Biochemist: The target is glutaredoxin from Pseudomonadota, and the binder is a minibinder.

Target sequence: MKPVTLYSTSHCPYCVNAKSLLARKGVTPNEIDVGSSPQALAQMMERTRRRTVPQIYIGELHVGGFDDLAALERRGELDGLLQG

Starting binder sequence: GPNEPKSLVRLTVVNRSDHEAIVFVFIKGEDALAREIADPNTTETWEFEAPKKAPLEDLEVLAVLDGGSAAGVRVRLARVSQ

Predicted complex (target, then binder):
């Protein structure tokens, strides 16, 4: 399975939703808490050009946030991306 | 050093989003000088100490929201004293 990166904060309902969806697929993401580290936040912003959480990568693919992840699942595309 | 002269800097955050914003003020490569939480749909100000010799343009300000659009968040720094 491809590694999954989740940029998150501790108070983030959409981050909880993203983790729940990934858990149903047997995936535990590598979480980066950007609410406790300005260096981690700067890294996320440089990588994604976004200032919101969650931000999700499957390998090097920037999926986006929870709505983007959920859309992949509804289209039946998420399993294939996770498998590589 | 640990006893460098410091002055007050004011951080103003205008959060016109429905989401909480975490705002950091820091010098690149260093720990945050300030970490504040701006409530949804507020304008809030805080004051924090910064080294006197660090000009305002050397202070980075980053904000992250737990959703919505970051376009609704604006930040401003100003020296308060001297």
């Amino acid at each position: 399975m491809k590694p999954v990166t989740l940029y998150s904060t501790s108070h983030c309902p959409y981050c909880v939703n993203a983790k729940s969806l990934l858990a149903r697929k047997g995936v535990t993401p590598n979480e980066i808490d950007v609410g406790s580290s300005p260096q981690a936040l700067a890294q996320m912003m440089e990588r994604t050009r976004r200032r919101t959480v969650p931000q999700i990568y499957i390998g090097e693919l920037h999926v986006g946030g929870f709505d983007d992840l959920a859309a992949l699942e509804r289209r039946g595309e998420l399993d294939g991306l996770l498998q590589g | 050093g640990p006893n460098e002269p410091k002055s007050l800097v004011r951080l103003t955050v205008v959060n016109r989003s429905d989401h909480e914003a975490i705002v950091f003020v820091f010098i690149k490569g260093e720990d945050a000088l300030a970490r504040e939480i701006a409530d949804p749909n507020t304008t809030e100000t805080w004051e924090f100490e910064a080294p006197k010799k660090a000009p305002l343009e050397d202070l980075e300000v980053l904000a992250v929201l737990d959703g919505g659009s970051a376009a609704g968040v604006r930040v401003r720094l100003a020296r308060v004293s001297q």

Structural biologist: Every structure and binding outcome here comes from computation, not from experimental measurement.

Biochemist: In the first step, is binding preserved, improved, or reduced following the binder mutation Leu65 to Pro?

Structural biologist: Greatly reduced, the prediction says. Leu65 sits in a strand whose backbone hydrogen-bonds to the backbone of target Arg51 and Val53. With proline, the binder cannot be placed reliably. Proline lacks an amide hydrogen and fits strands poorly, so it probably breaks that pairing. The starting design remains the running best.

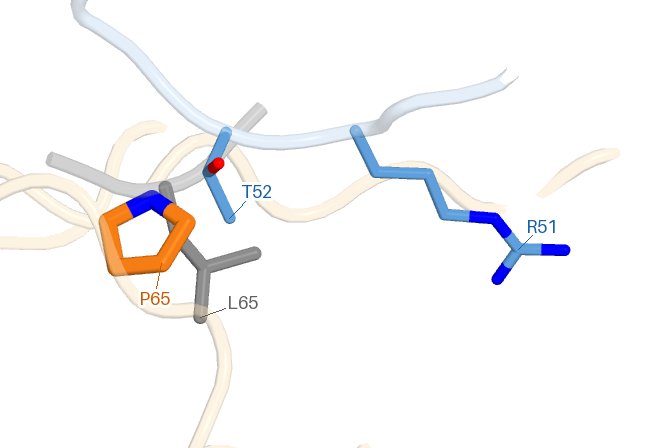
Binder Leu65 to Pro, with the old side chain gray, the new one orange, and target Arg51 and Thr52 blue. Dashes in these pictures mark polar contacts in a single prediction; the text goes by what most predictions agree on, which may be fewer bonds.

Biochemist: Predict the consequence of Asp66 to Asn for target engagement.

Structural biologist: Probably stronger engagement. In this binder loop, aspartate rests against target Cys12. Asparagine keeps that contact and adds hydrogen bonds to target Thr9 and the backbone of His11. Its amide can donate hydrogen bonds where a carboxylate cannot, which may explain the gain. Asn66 joins the running best.

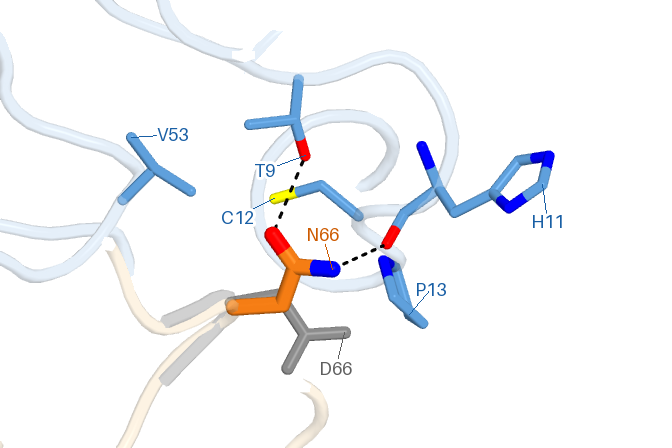
Binder Asp66 to Asn, with target Thr9, His11 and Cys12.

Biochemist: Does Ala70 to Pro make this a weaker binder?

Structural biologist: No, predicted binding is about unchanged. The loop alanine lies against target Arg51 and hydrogen-bonds to it through the binder's backbone, whereas proline only grazes target Arg51 and Thr52. That bond seems dispensable, but with no gain, Ala70 stays.

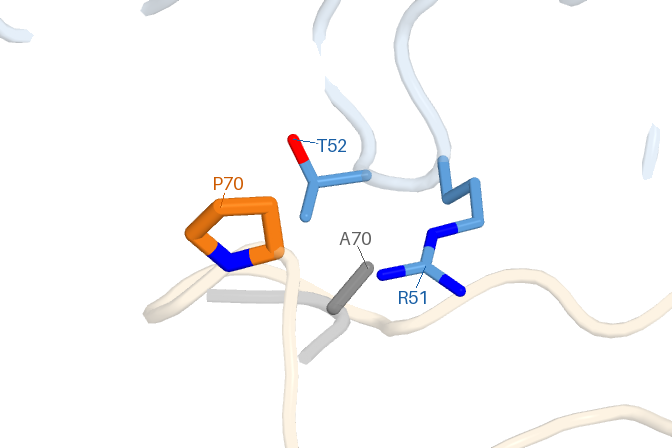
Binder Ala70 to Pro, beside target Arg51 and Thr52.

Biochemist: How does Ser69 to Asp look for binding?

Structural biologist: Unremarkable, with modelled binding much the same. Neither residue makes a lasting target contact from this loop, so the added charge presumably has little to act on. Ser69 stays.

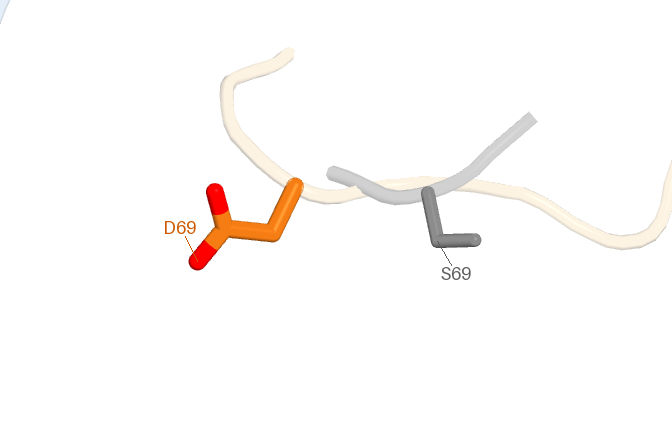
Binder Ser69 to Asp, with no target residue close enough to show.

Biochemist: Is binding preserved, improved, or reduced following Phe26 to Arg?

Structural biologist: Improved, in the prediction. Both side chains reach from a binder strand to target Pro38, and binder Leu62 now touches that proline too. Arginine may suit this spot by combining a long stem for packing with a water-friendly tip, though the contacts don't settle the reason. The running best now carries Arg26 and Asn66.

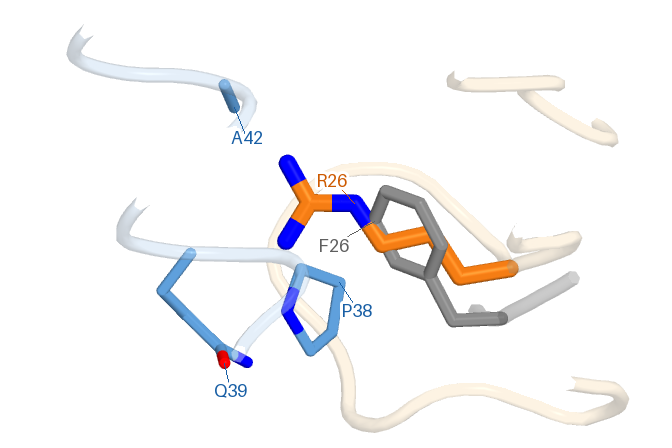
Binder Phe26 to Arg, near target Pro38, Gln39 and Ala42.

Biochemist: What do you predict for engagement after Asn66 to Phe?

Structural biologist: Probably weaker engagement. The ring leans on target Thr9, but asparagine's hydrogen bonds to Thr9 and the His11 backbone disappear. As the comparison with aspartate also suggests, this site seems to prefer a side chain that can donate hydrogen bonds. Asn66 is kept.

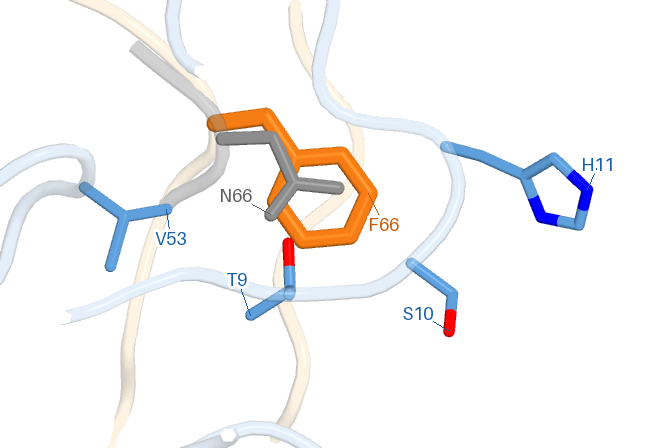
Binder Asn66 to Phe, with target Thr9, Ser10, His11 and Val53.

Biochemist: Does Ala70 to Met weaken the binder?

Structural biologist: No, computed binding holds about level. Methionine still lies against target Arg51 but loses alanine's backbone hydrogen bond. Binder Arg26 also loses touch with target Pro38, and binder Leu62 with target Ala42, at no evident net cost. The running best keeps alanine.

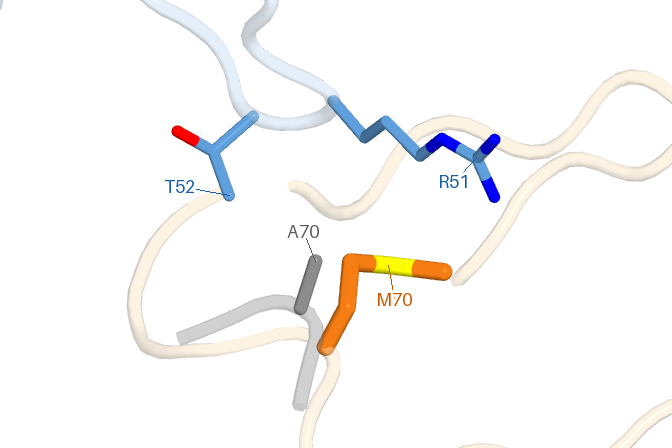
Binder Ala70 to Met, beside target Arg51 and Thr52.

Biochemist: How does Glu30 to Lys look?

Structural biologist: Unremarkable, with no real change expected. The backbone of this loop residue hydrogen-bonds to target Gln39 in the starting design, but in the running best it has no consistent partner. Lysine only brushes Gln39, so reversing the charge seems to matter little. Glu30 stays.

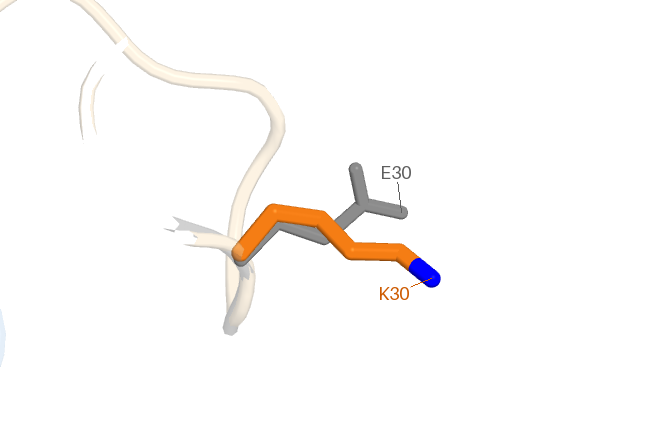
Binder Glu30 to Lys, with no target residue near enough to draw.

Biochemist: Is binding preserved, improved, or reduced following Glu20 to Gln?

Structural biologist: Preserved, by the prediction. Either loop residue merely skims target His11, probably too lightly for the loss of charge to count. The mutation is not carried forward.

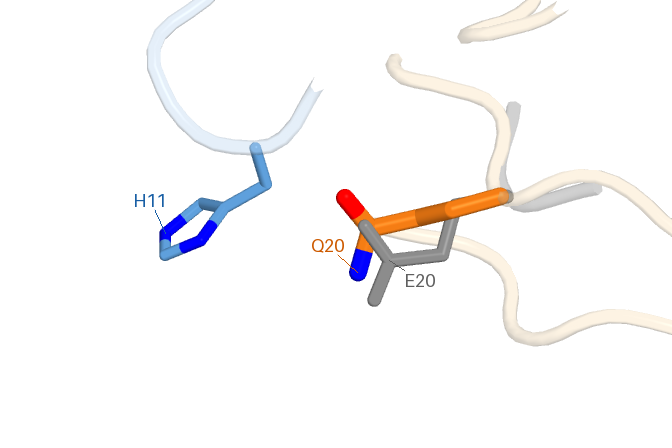
Binder Glu20 to Gln, near target His11.

Biochemist: Predict the consequence of the next step, Ala71 to Asp.

Structural biologist: Probably no change in engagement. This loop position has no persistent contact with the target before or after, which may be why it tolerates a carboxylate. Ala71 remains.

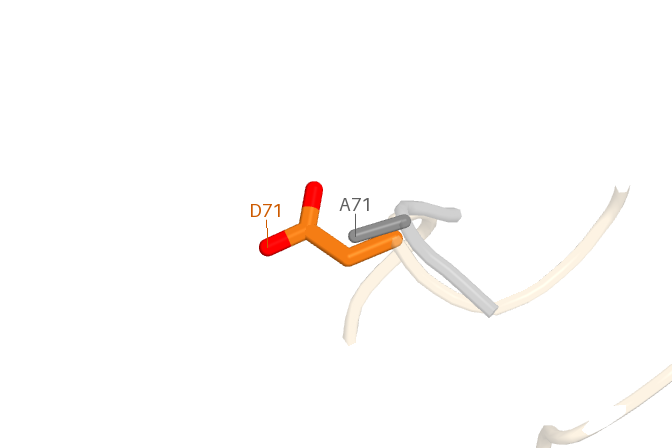
Binder Ala71 to Asp, with no target residue within drawing range.

Biochemist: Does Val64 to Asn make this a weaker binder?

Structural biologist: Yes, it is predicted to be far weaker. From its strand, valine nestles among target Val34, Leu41, Thr52 and Val53. Asparagine keeps only Leu41 and Val53 of these, and binder Arg26 loses target Pro38. A new hydrogen bond to the backbone of target Arg51 apparently cannot repay the cost of putting an amide in a largely nonpolar patch. Val64 stays.

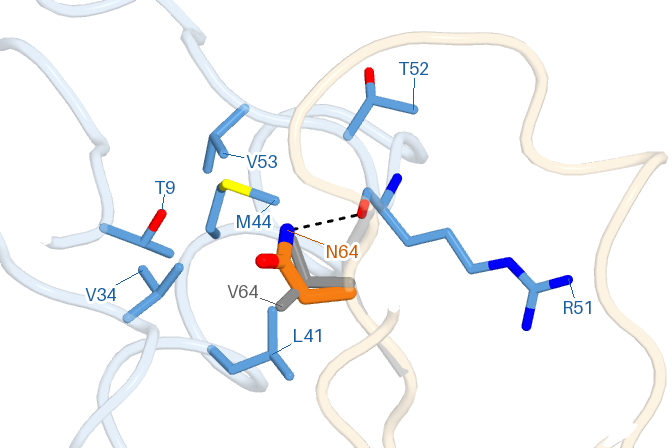
Binder Val64 to Asn, among target Val34, Leu41, Arg51, Thr52 and Val53.

Biochemist: How does Phe24 to Val look for binding?

Structural biologist: Poor; modelled binding deteriorates sharply. This strand phenylalanine spreads across target Gly35, Ser36, Ser37, Pro38 and Leu41, where a loop runs into a helix. Valine reaches only Pro38. Binder Arg26 and Leu62 also lose that proline, and binder Val64 loses target Val34, suggesting that the ring helps seat its neighbours. Phe24 is retained.

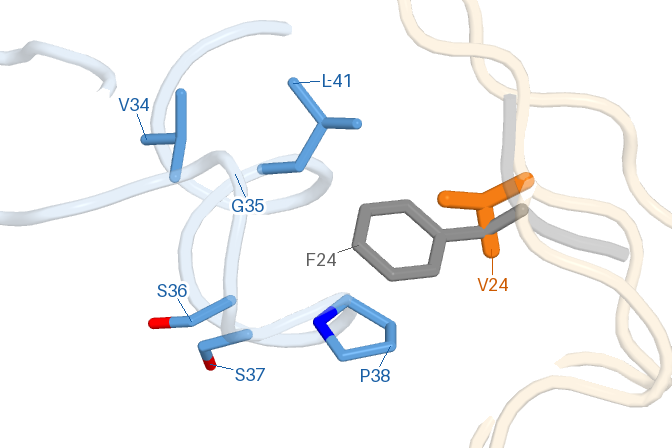
Binder Phe24 to Val, with target Val34 through Pro38, and Leu41.

Biochemist: Is binding preserved, improved, or reduced following Leu62 to Phe?

Structural biologist: Reduced, and by a large predicted margin. Leucine extends from its strand to Pro38, Leu41, Ala42 and Met45 on the target helix. Phenylalanine keeps all but Pro38, which binder Arg26 also loses, while binder Val64 parts from target Val34. The bigger, rigid ring may prop the surfaces apart, so being hydrophobic seems insufficient. Leu62 stays.

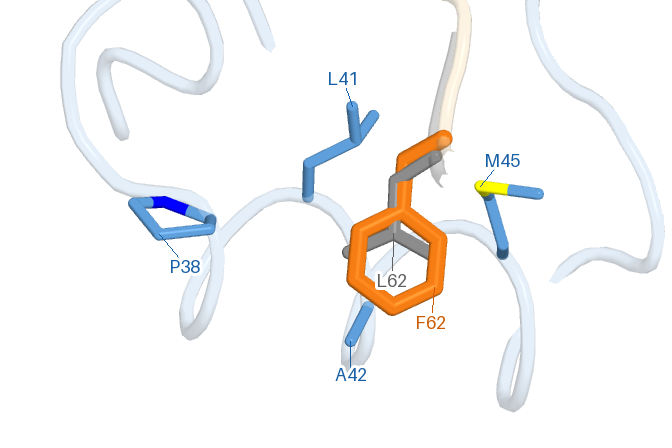
Binder Leu62 to Phe, against target Pro38, Leu41, Ala42 and Met45.

Biochemist: What consequence do you predict for Asp31 to Ser?

Structural biologist: Probably no change in engagement. Neither side chain holds a stable contact with the target from this loop, so there seems little to lose or gain. The running best keeps Asp31.

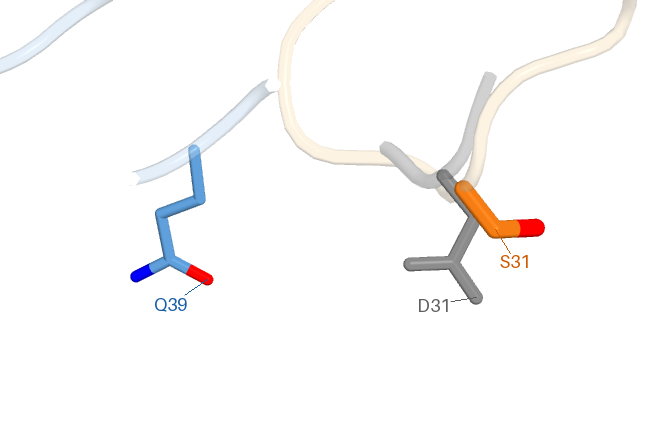
Binder Asp31 to Ser, with target Gln39.

Biochemist: Does Arg26 to Lys make the binder weaker?

Structural biologist: Yes, weaker in the prediction. Lysine still meets target Pro38, but binder Leu62 loses target Ala42 and Met45. Positive charge alone therefore seems not to explain arginine's advantage over phenylalanine. Its particular shape may help the neighbouring leucine settle on the helix. Arg26 stays.

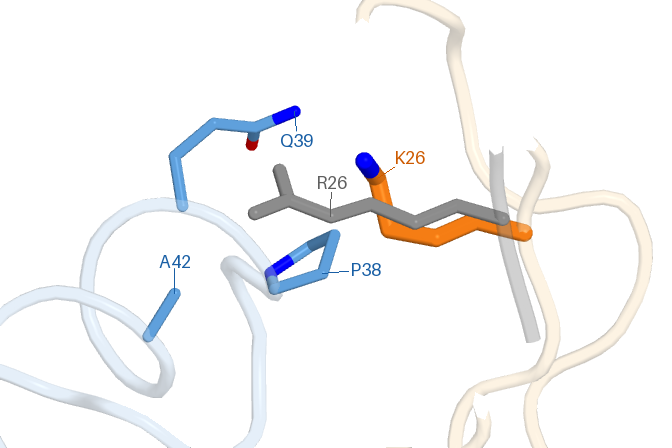
Binder Arg26 to Lys, near target Pro38, Gln39 and Ala42.

Biochemist: How does Phe24 to Trp look?

Structural biologist: Poor; computed binding deteriorates, though less than with valine. Tryptophan retains target Ser36, Ser37 and Pro38 but gives up Gly35 and Leu41, and binder Arg26 slips off target Pro38. A broad aromatic face seems useful here, with phenylalanine the closer fit, and Phe24 remains.

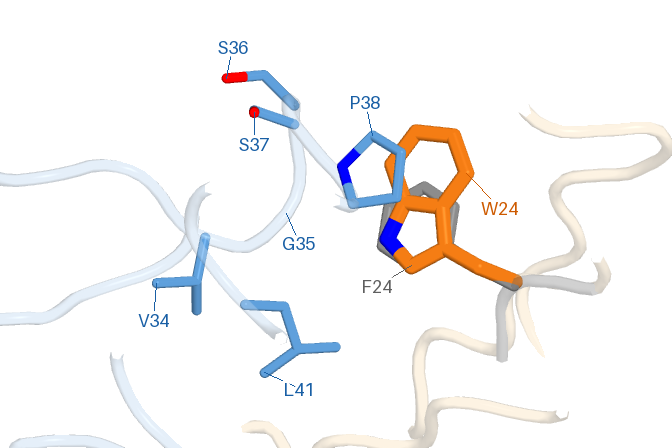
Binder Phe24 to Trp, with target Val34 through Pro38, and Leu41.

Biochemist: Is binding preserved, improved, or reduced following Val64 to Asp?

Structural biologist: Severely reduced, according to the prediction. Valine fits against target Val34, Leu41, Thr52 and Val53, whereas the aspartate variant finds no dependable binding arrangement. Burying a charge there is probably costly, consistent with the result for polar asparagine. Val64 is kept.

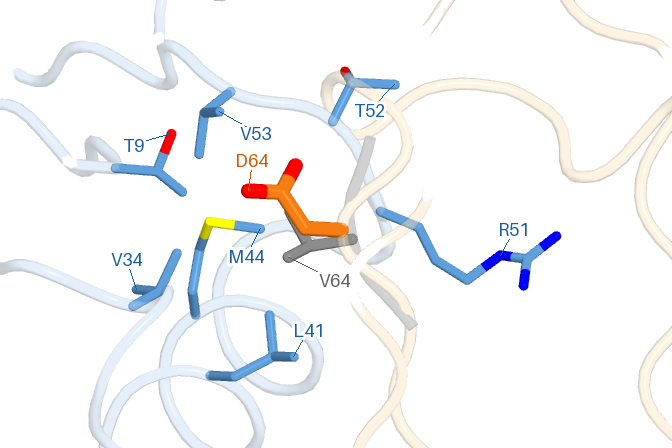
Binder Val64 to Asp, laid onto the earlier design's pose, among target Val34, Leu41, Thr52 and Val53.

Biochemist: Predict what Gly68 to Ala does to engagement.

Structural biologist: Probably very little. Both residues make only glancing contact with target Tyr14 and Thr52. The loop appears to accommodate a methyl group without profiting from it, so this step leaves the running best as it is.

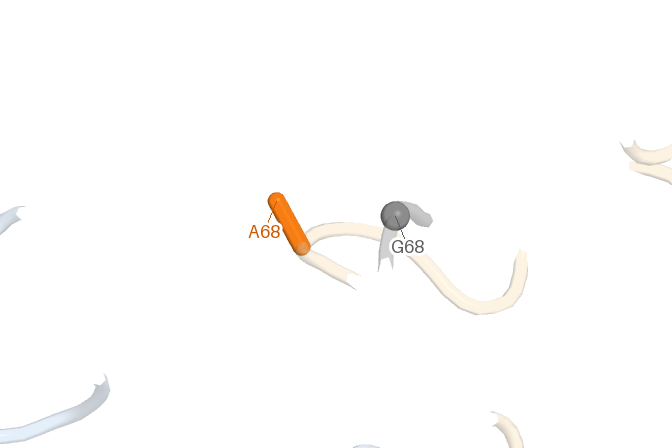
Binder Gly68 to Ala, with no target residue close enough to draw.

Biochemist: Does Ala70 to Leu make this a weaker binder?

Structural biologist: Yes, weaker binding is expected. Leucine keeps contact with target Arg51 but loses the backbone hydrogen bond. Proline and methionine lose it too without penalty, so that alone is no explanation. Here binder Leu62 loses target Ala42, as with methionine, and binder Val64 also loses target Val34. The branched bulk may disturb that central packing. Ala70 stays.

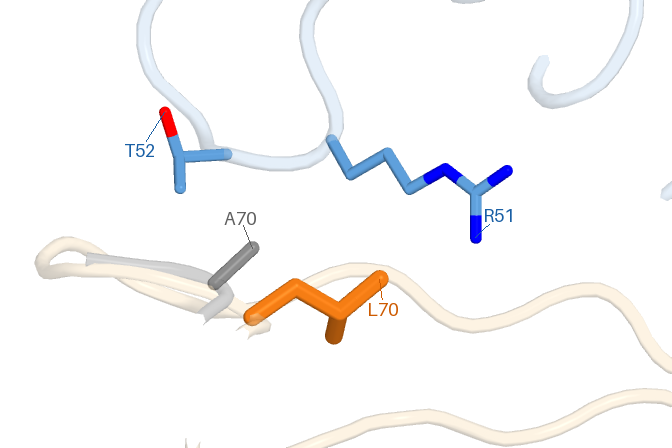
Binder Ala70 to Leu, beside target Arg51 and Thr52.

Biochemist: Which design is best overall?

Structural biologist: The one carrying Asp66 to Asn and Phe26 to Arg. It is predicted to bind far better than the start, with a confidently modelled interface.

Final binder sequence: GPNEPKSLVRLTVVNRSDHEAIVFVRIKGEDALAREIADPNTTETWEFEAPKKAPLEDLEVLAVLNGGSAAGVRVRLARVSQ

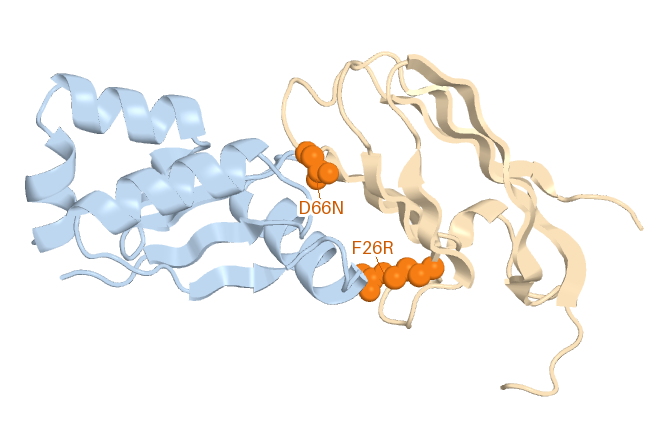
The whole final complex, with the target pale blue, the binder pale orange, and the side chains from Phe26 to Arg and Asp66 to Asn as orange spheres.

Biochemist: What does this target want from a binder?

Structural biologist: The predictions favor a closely fitted nonpolar core: binder Phe24 across target Gly35 through Pro38 and Leu41, binder Leu62 along the target helix, and binder Val64 against target Val34, Leu41, Thr52 and Val53. Backbone pairing flanks it, with binder Leu65 bonded to target Arg51 and Val53, and binder Gly67 to target Val53. Binder Ile22 and Arg35 also contact target Gly35, though no mutation tests them.

Around that core, they favor asparagine at binder position 66, hydrogen-bonding to target Thr9 and His11, and arginine over phenylalanine or lysine at 26. Alanine suffices at 70, and the mutations tried at binder loop positions 20, 30, 31, 68, 69 and 71 make little difference. The predictions argue against proline at 65, polar or charged residues at 64, a smaller or larger side chain at 24, phenylalanine at 62 or 66, and leucine at 70.